Mutating an antibody against a putative lipoprotein

The target is a putative lipoprotein from Enterobacteriaceae: MKPVFDQAFTKVVTTPADALQPLIPAAQTFTQQLVMVGDYIAQQGTQVSFVANGIQFPTSQQASEYNKLIAPLPAQHQAFNQAWTTAVTATQ

The starting antibody Fv, numbered sequentially along each chain: VH: QVQLVESGGNVVQPGRSLRLSCTASGFTISDNLMHWVRQAPDKGLEWVAIIMSGGGLKFYADSVKGRFTISRDNSKDTLYLQMNSLRAEDTAVYYCAKEGYGPDGYGYTDVWGQGTTVTVSS VL: DIQMTQSPSTLSASVGDRVTITCRASQSISDYLAWYQQKPGKAPKLLIYKASTLESGVPSRFSGSGSGTEFTLTISGLQPDDFATYYCQQDVFLYTFGQGTKVEIK

In silico complex, binder last:
């Protein structure tokens, strides 16, 4: 995640304005969702357990709320990656 | 038996404020995700706001963001919607609703109140 | 926002008919979709959650299917009590509704 963001911002500085238009909103959407997920985890504090393949919550309610917050992430990530590829391609 | 009862609907002028209440019985309001949904006359349903369980992360529809505030008072098992800077397009029946959770932990809206009517007109 | 588009807006059918209502999401919502029935002057009533799971007390003639972006509600053997407006709702995030489908009995 982080190396992809660093590379995108370097290349976007040289990219024509039309290629930049979709990248910024896609990046904002994806990062805002990640912050919400992080805020939720932080609010649960010591109640959560980190295991090999994820996060465990003590109640079905907390797990359900967490799952709803992460559910948009795959589509948002894909949208960001598409916008990134378009912006990078425009500099070549 | 789980029940939700909305109150506080009224006729008000544009630019004024109104606070809706939703009183819960048969469950603890802070243990559940709660939300407000509205329906303008002869229109469909529009989600308005959520407050999550526990610490209470809050989210709003764009149409009300900055003007409406969802909150709760756990000592009274009461959900609130503070509506400021009311506009004609806020005219609707307002429902409160709660999420329930199935055996697999899936959350879904299982209980609705009967609604309270807000009319914003000159 | 995830936008939900329902079709048709209105349908007419006879008692005993099979009717199908469709709902399309603007992006994948996995199976985080609910169906509601609403009669005039009443609050919505949950029929189906998680795309296909029937809520307790709902008649078995109601069924739901779909995943991702395309979902259907089917009423097999339409009854007079089924005259109502039906809504889909995504409950992934920000809980947007479709615009509704009014089912009219011929």
């Amino acid at each position: 995640m982080k190396p992809v963001f660093d590379q995108a911002f370097t290349k976007v500085v040289t990219t024509p304005a039309d290629a930049l238009q979709p990248l910024i909103p896609a990046a904002q959407t994806f990062t805002q969702q990640l912050v919400m997920v992080g805020d939720y985890i932080a609010q649960q504090g010591t109640q959560v357990s980190f295991v090999a393949n994820g996060i465990q919550f003590p109640t079905s309610q907390q797990a359900s709320e967490y799952n709803k917050l992460i559910a948009p992430l795959p589509a948002q990530h894909q949208a960001f990656n598409q916008a990134w590829t378009t912006a990078v391609t425009a500099t070549q | 038996q789980v029940q939700l009862v909305e109150s506080g609907g009224n006729v008000v002028q544009p630019g004024r404020s109104l606070r809706l209440s939703c009183t819960a019985s048969g469950f603890t309001i802070s243990d559940n995700l709660m939300h407000w949904v509205r329906q303008a006359p002869d229109k469909g349903l529009e989600w308005v706001a959520i407050i999550m369980s526990g610490g209470g992360l809050k989210f709003y529809a764009d149409s009300v963001k900055g003007r409406f505030t969802i909150s709760r008072d756990n000592s009274k098992d009461t959900l609130y919607l503070q509506m400021n800077s009311l506009r004609a397009e806020d005219t609707a029946v307002y429902y409160c609703a709660k999420e329930g959770y199935g055996p697999d932990g899936y959350g879904y809206t299982d209980v609705w109140g009967q609604g309270t009517t807000v009319t914003v007109s000159s | 926002d995830i936008q939900m588009t329902q079709s048709p807006s209105t349908l007419s059918a006879s008692v005993g008919d099979r009717v199908t209502i469709t709902c399309r999401a603007s992006q994948s919502i996995s199976d985080y979709l609910a169906w509601y029935q609403q009669k005039p002057g009443k609050a919505p009533k949950l029929l189906i959650y998680k795309a296909s799971t029937l809520e307790s007390g709902v008649p078995s003639r109601f069924s739901g299917s779909g995943s991702g972006t395309e979902f259907t509600l089917t009423i097999s053997g339409l009854q007079p009590d089924d005259f109502a407006t039906y809504y889909c709702q995504q409950d992934v995030f920000l809980y947007t509704f479709g615009q509704g489908t009014k089912v009219e009995i011929k």

All structures and binding outcomes here are computed predictions, not measurements.

Problem. What does light V92F, in CDR-L3, do to the starting design?

Solution. It comes out ahead in the prediction and becomes the current lead. Valine rests against target A71 and P72. Phenylalanine reaches target T29, P72, A75 and Q76, and its backbone hydrogen-bonds to Q76. The pose shifts, trading some contacts for others, including new ones from light Y32. The larger ring probably covers this helical surface better.

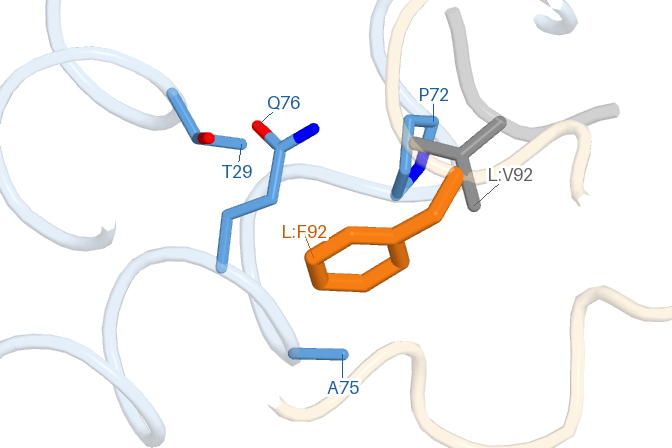
Light V92F by target T29, P72, A75 and Q76, with the old binder laid onto the new pose, the old side chain gray, the new orange and target residues blue. Dashes in these pictures mark polar contacts in a single prediction; some don't hold up in repeat predictions, and the text doesn't count them.

Problem. Does shortening a CDR-L1 amide with light Q27N matter?

Solution. The prediction is about level, so the current lead stays. Glutamine lies against target P25 and hydrogen-bonds to T29, whereas asparagine only grazes P25. Those contacts seem to contribute little.

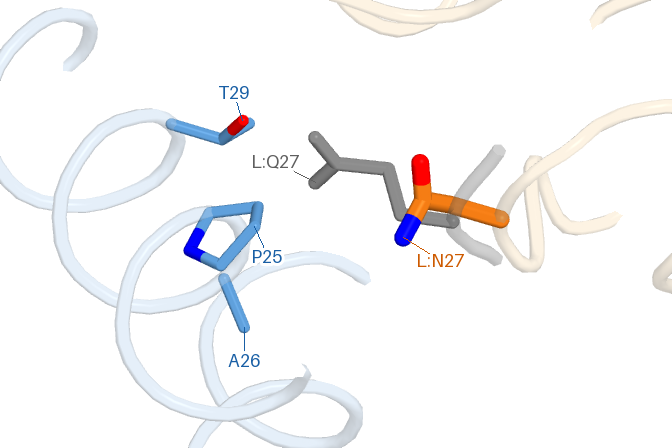
Light Q27N by target P25, A26 and T29.

Problem. How do heavy D31L in CDR-H1 and heavy G56P in CDR-H2 fare together?

Solution. The pair comes out behind in the prediction. Leucine, like aspartate, hardly reaches target Q61, while proline adds packing against target Q43. The contacts do not explain the loss, though proline may strain the loop.

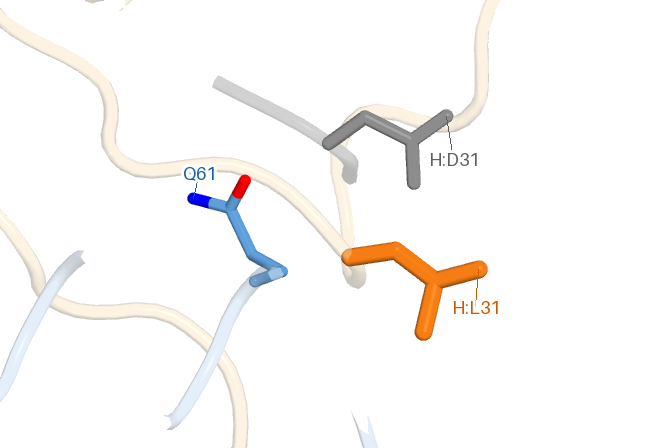
Heavy D31L by target Q61.

Problem. What follows from light Y32I in CDR-L1?

Solution. The prediction puts it behind the current lead. Tyrosine hydrogen-bonds to the backbone of target A71 and leans on P72, while isoleucine merely brushes target A75. A shorter side chain without a hydroxyl apparently fills neither role.

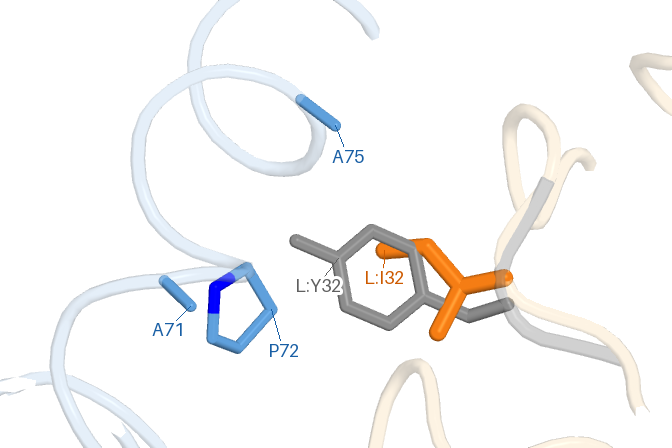
Light Y32I by target A71, P72 and A75.

Problem. What if light Y95E puts an acid in CDR-L3, near target K68?

Solution. It falls behind in the prediction. Tyrosine's hydrogen bond to target K68 disappears, and glutamate finds no lasting partner, although light D91 gains a salt bridge to that lysine. Reach and shape may matter more here than charge.

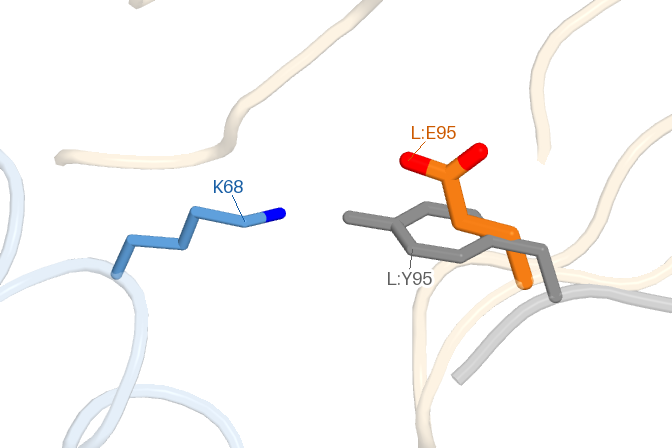
Light Y95E by target K68.

Problem. Where does light F92V with light Y95T land?

Solution. This trial lands behind the current lead in the prediction. Valine gives up the ring's contacts and only skims target K68, while threonine loses the hydrogen bond to it. The pose shifts, and light Y32 lets go of target A71 and P72. Either mutation could contribute.

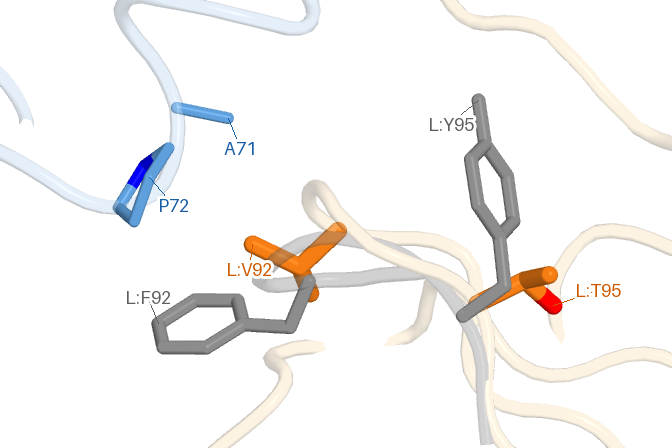
Light F92V and Y95T by target A71 and P72, with the old binder laid onto the new pose.

Problem. What about heavy D31I with heavy G56T?

Solution. They roughly tie with the current lead in the prediction and are not kept. Isoleucine settles against target Q61 and threonine hydrogen-bonds to target Q43, where the old residues make only glancing contact. Added contacts need not improve predicted binding.

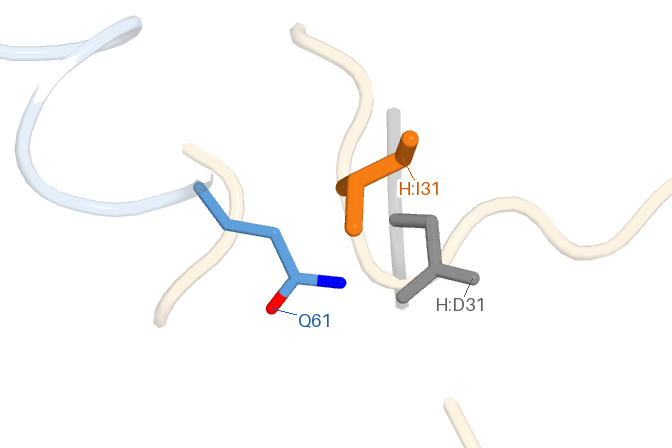
Heavy D31I by target Q61.

Problem. How does an aliphatic side chain, light Y95L, compare with tyrosine?

Solution. It comes out far behind in the prediction. Leucine has no hydroxyl to bond with target K68, but the variant yields no reliable pose, so its contacts cannot be read.

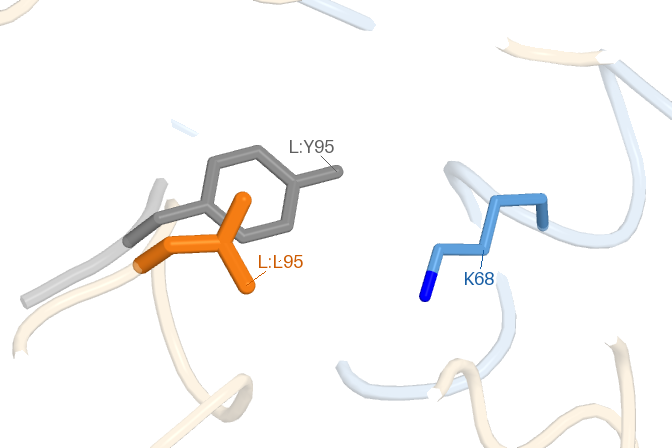
Light Y95L by target K68.

Problem. What happens when light F92V accompanies light F93E?

Solution. The prediction leaves this pair far behind, with no dependable placement on the target. In the current lead, light F93 covers target T29, Q32 and M36, beside the patch under light F92. Removing both rings and adding a charge plausibly dismantles that shared surface.

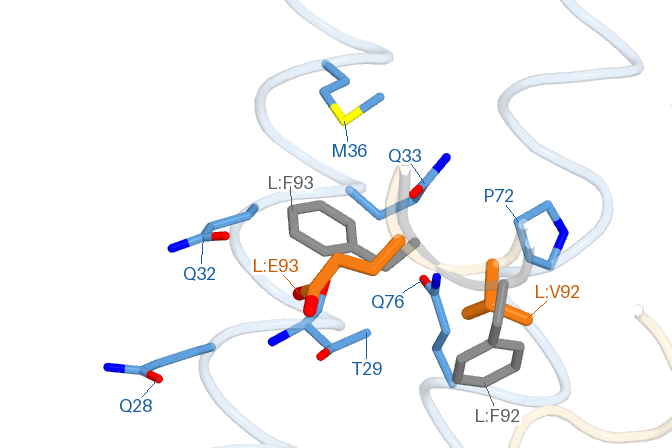
Light F92V and F93E, laid onto the earlier pose, by target T29, Q32, M36, P72 and Q76.

Problem. What does the polar swap heavy L33N do in CDR-H1?

Solution. It trails the current lead in the prediction. Leucine nestles against target E65 and K68, whereas asparagine scarcely meets K68. Charged residues have nonpolar stems, which leucine probably suits better.

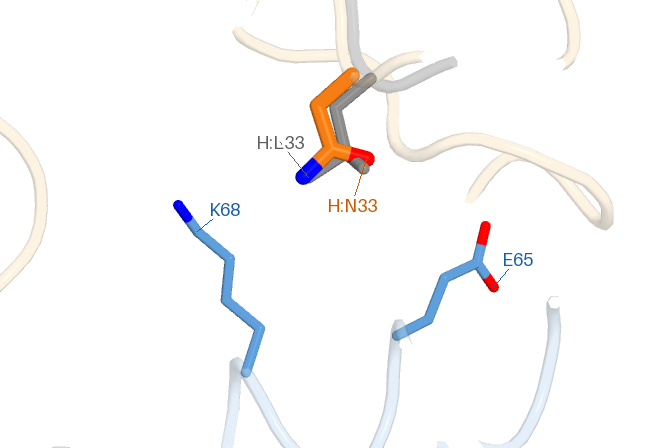
Heavy L33N by target E65 and K68.

Problem. How does heavy S53N in CDR-H2 fare alongside light F92L?

Solution. Together they come out ahead in the prediction, and both enter the current lead. Heavy 53 exchanges hydrogen bonds to target E65 for packing and a backbone hydrogen bond with target Q61. Light L92 keeps target P72, A75 and Q76 but loses T29. Heavy L57 and F59 also gain contact with target L69. Neither mutation can be credited alone.

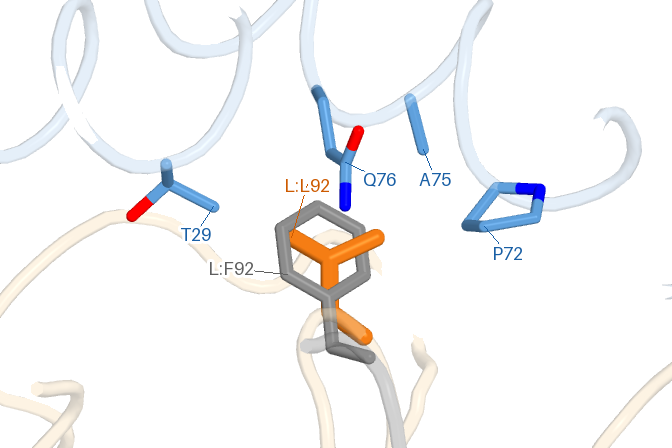
Light F92L by target T29, P72, A75 and Q76.

Problem. What comes of replacing two glycines, with heavy G56E and, in CDR-H3, heavy G105A?

Solution. Little changes in the prediction, and the current lead stands. Glutamate loses glycine's backbone hydrogen bond to target Q43. Alanine keeps a backbone bond to target K68 and adds packing there. The effects may be small or may cancel.

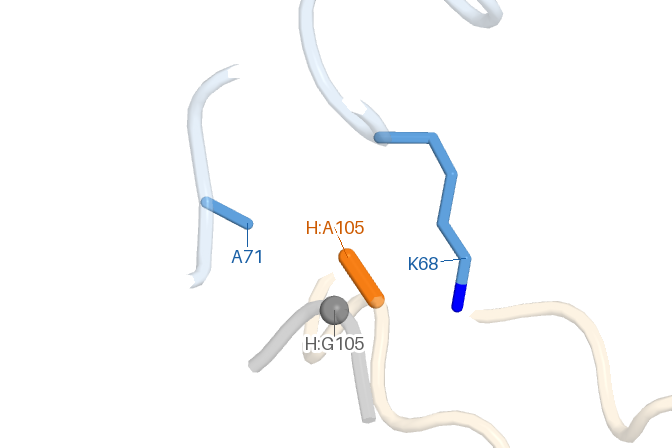
Heavy G105A by target K68 and A71.

Problem. What if heavy M52F, in CDR-H2, is combined with light L92F?

Solution. The prediction places the pair ahead, making it the current lead. Heavy F52 keeps methionine's contacts with target E65 and K68 and adds L69. Light F92 regains target T29, gives up P72 and holds A75 and Q76. Broader nonpolar surfaces may help, though the two effects are not separated.

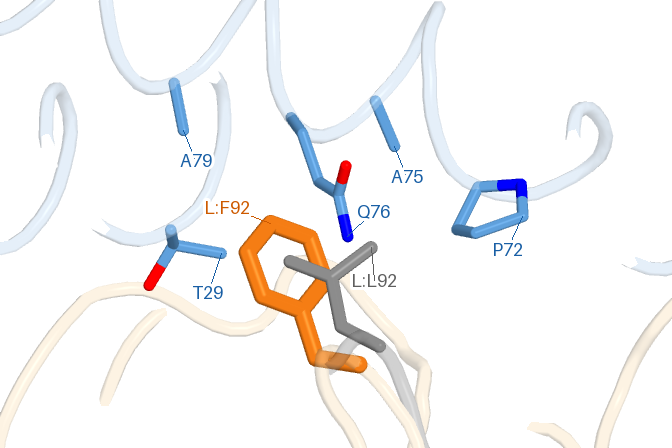
Light L92F by target T29, P72, A75, Q76 and A79.

Problem. How do light F92L and light F93T perform together?

Solution. They fall far behind in the prediction. Leucine contacts target P72 and Q76. Threonine keeps target T29 and hydrogen-bonds to Q76, but abandons Q32 and M36. Since an earlier lead carries light L92, losing the ring at light 93 is the likelier cause, though it is not tested alone.

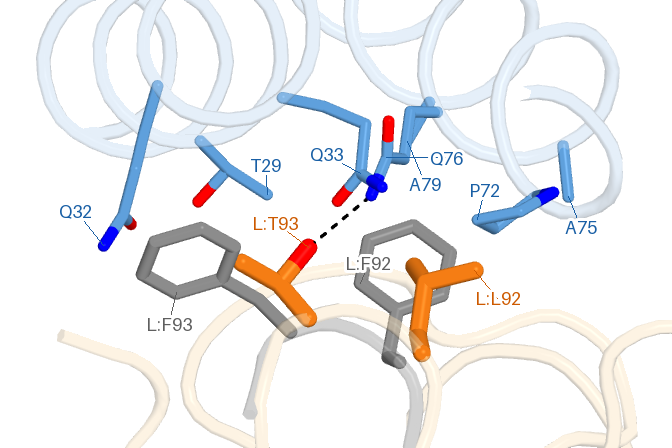
Light F92L and F93T by target T29, Q32, P72, A75 and Q76.

Problem. What results from two reversions, heavy N53S and light F92V?

Solution. The variant comes out far behind the current lead in the prediction. Serine recovers its hydrogen bonds to target E65, which asparagine now hardly reaches, while valine retreats to target A71 and P72. The pose shifts, and heavy G105 and Y106 lose their backbone bonds to target K68. The first trial suggests that valine bears part of the cost.

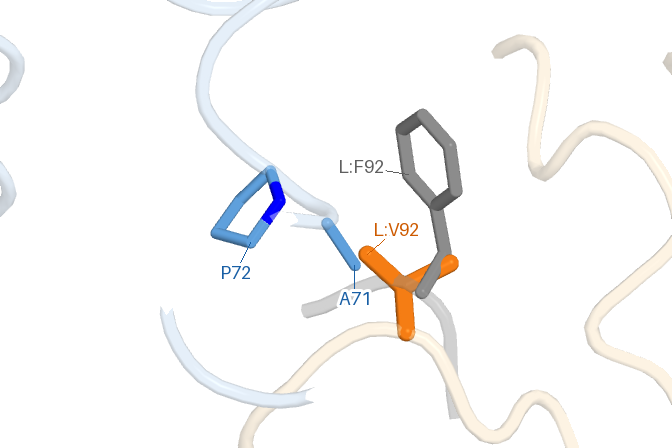
Light F92V by target A71 and P72, with the old binder laid onto the new pose.

Problem. Where does heavy N53S with light F93Y stand?

Solution. It stands behind the current lead in the prediction. Serine again bonds to target E65, and tyrosine keeps the ring's packing while adding a hydrogen bond to target Q32. Despite other gains, heavy L57 and F59 lose target L69, and heavy G105 loses its bond to target K68. These losses may outweigh the new bonds.

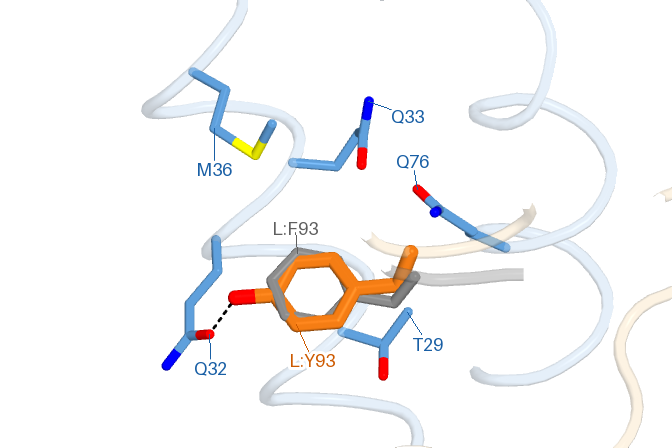
Light F93Y by target T29, Q32, Q33, M36 and Q76.

The best design overall carries heavy M52F, heavy S53N and light V92F, and comes out far ahead of the start in the prediction, with a confidently modelled interface: VH: QVQLVESGGNVVQPGRSLRLSCTASGFTISDNLMHWVRQAPDKGLEWVAIIFNGGGLKFYADSVKGRFTISRDNSKDTLYLQMNSLRAEDTAVYYCAKEGYGPDGYGYTDVWGQGTTVTVSS VL: DIQMTQSPSTLSASVGDRVTITCRASQSISDYLAWYQQKPGKAPKLLIYKASTLESGVPSRFSGSGSGTEFTLTISGLQPDDFATYYCQQDFFLYTFGQGTKVEIK

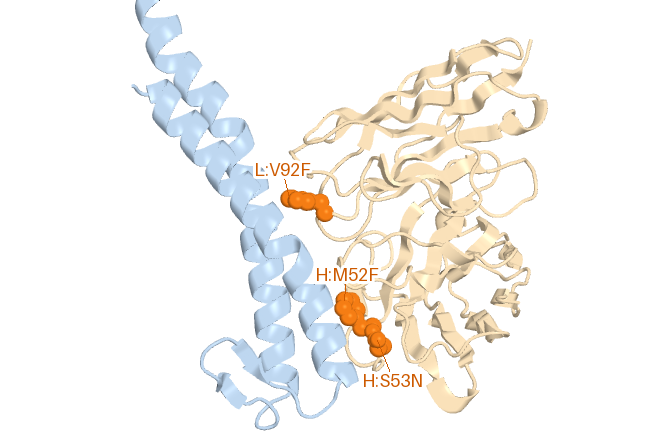
The final complex, with the target pale blue, the binder pale orange and side chains that differ from the start as orange spheres.

What does this target want from a binder? The predictions favor large nonpolar side chains in CDR-L3: phenylalanine or leucine at light 92 against target A75 and Q76, and phenylalanine at light 93 across target T29, Q32 and M36. They also favor tyrosine at light 32 and light 95, although the latter is not among the final contacts.

The favored heavy chain surrounds target K68 with a salt bridge from heavy E99, backbone hydrogen bonds from heavy G105 and Y106, and nonpolar packing from heavy L33 and F52. Heavy L57 and F59 together cover target M36, Y40 and L69. Heavy F52 and N53 are supported only in combination with other mutations, while light 27 and heavy 31, 56 and 105 tolerate some change.

The predictions discourage valine at light 92, asparagine at heavy 33, the pairing of heavy L31 with P56, and combinations that replace the light 93 ring with a smaller polar or charged side chain.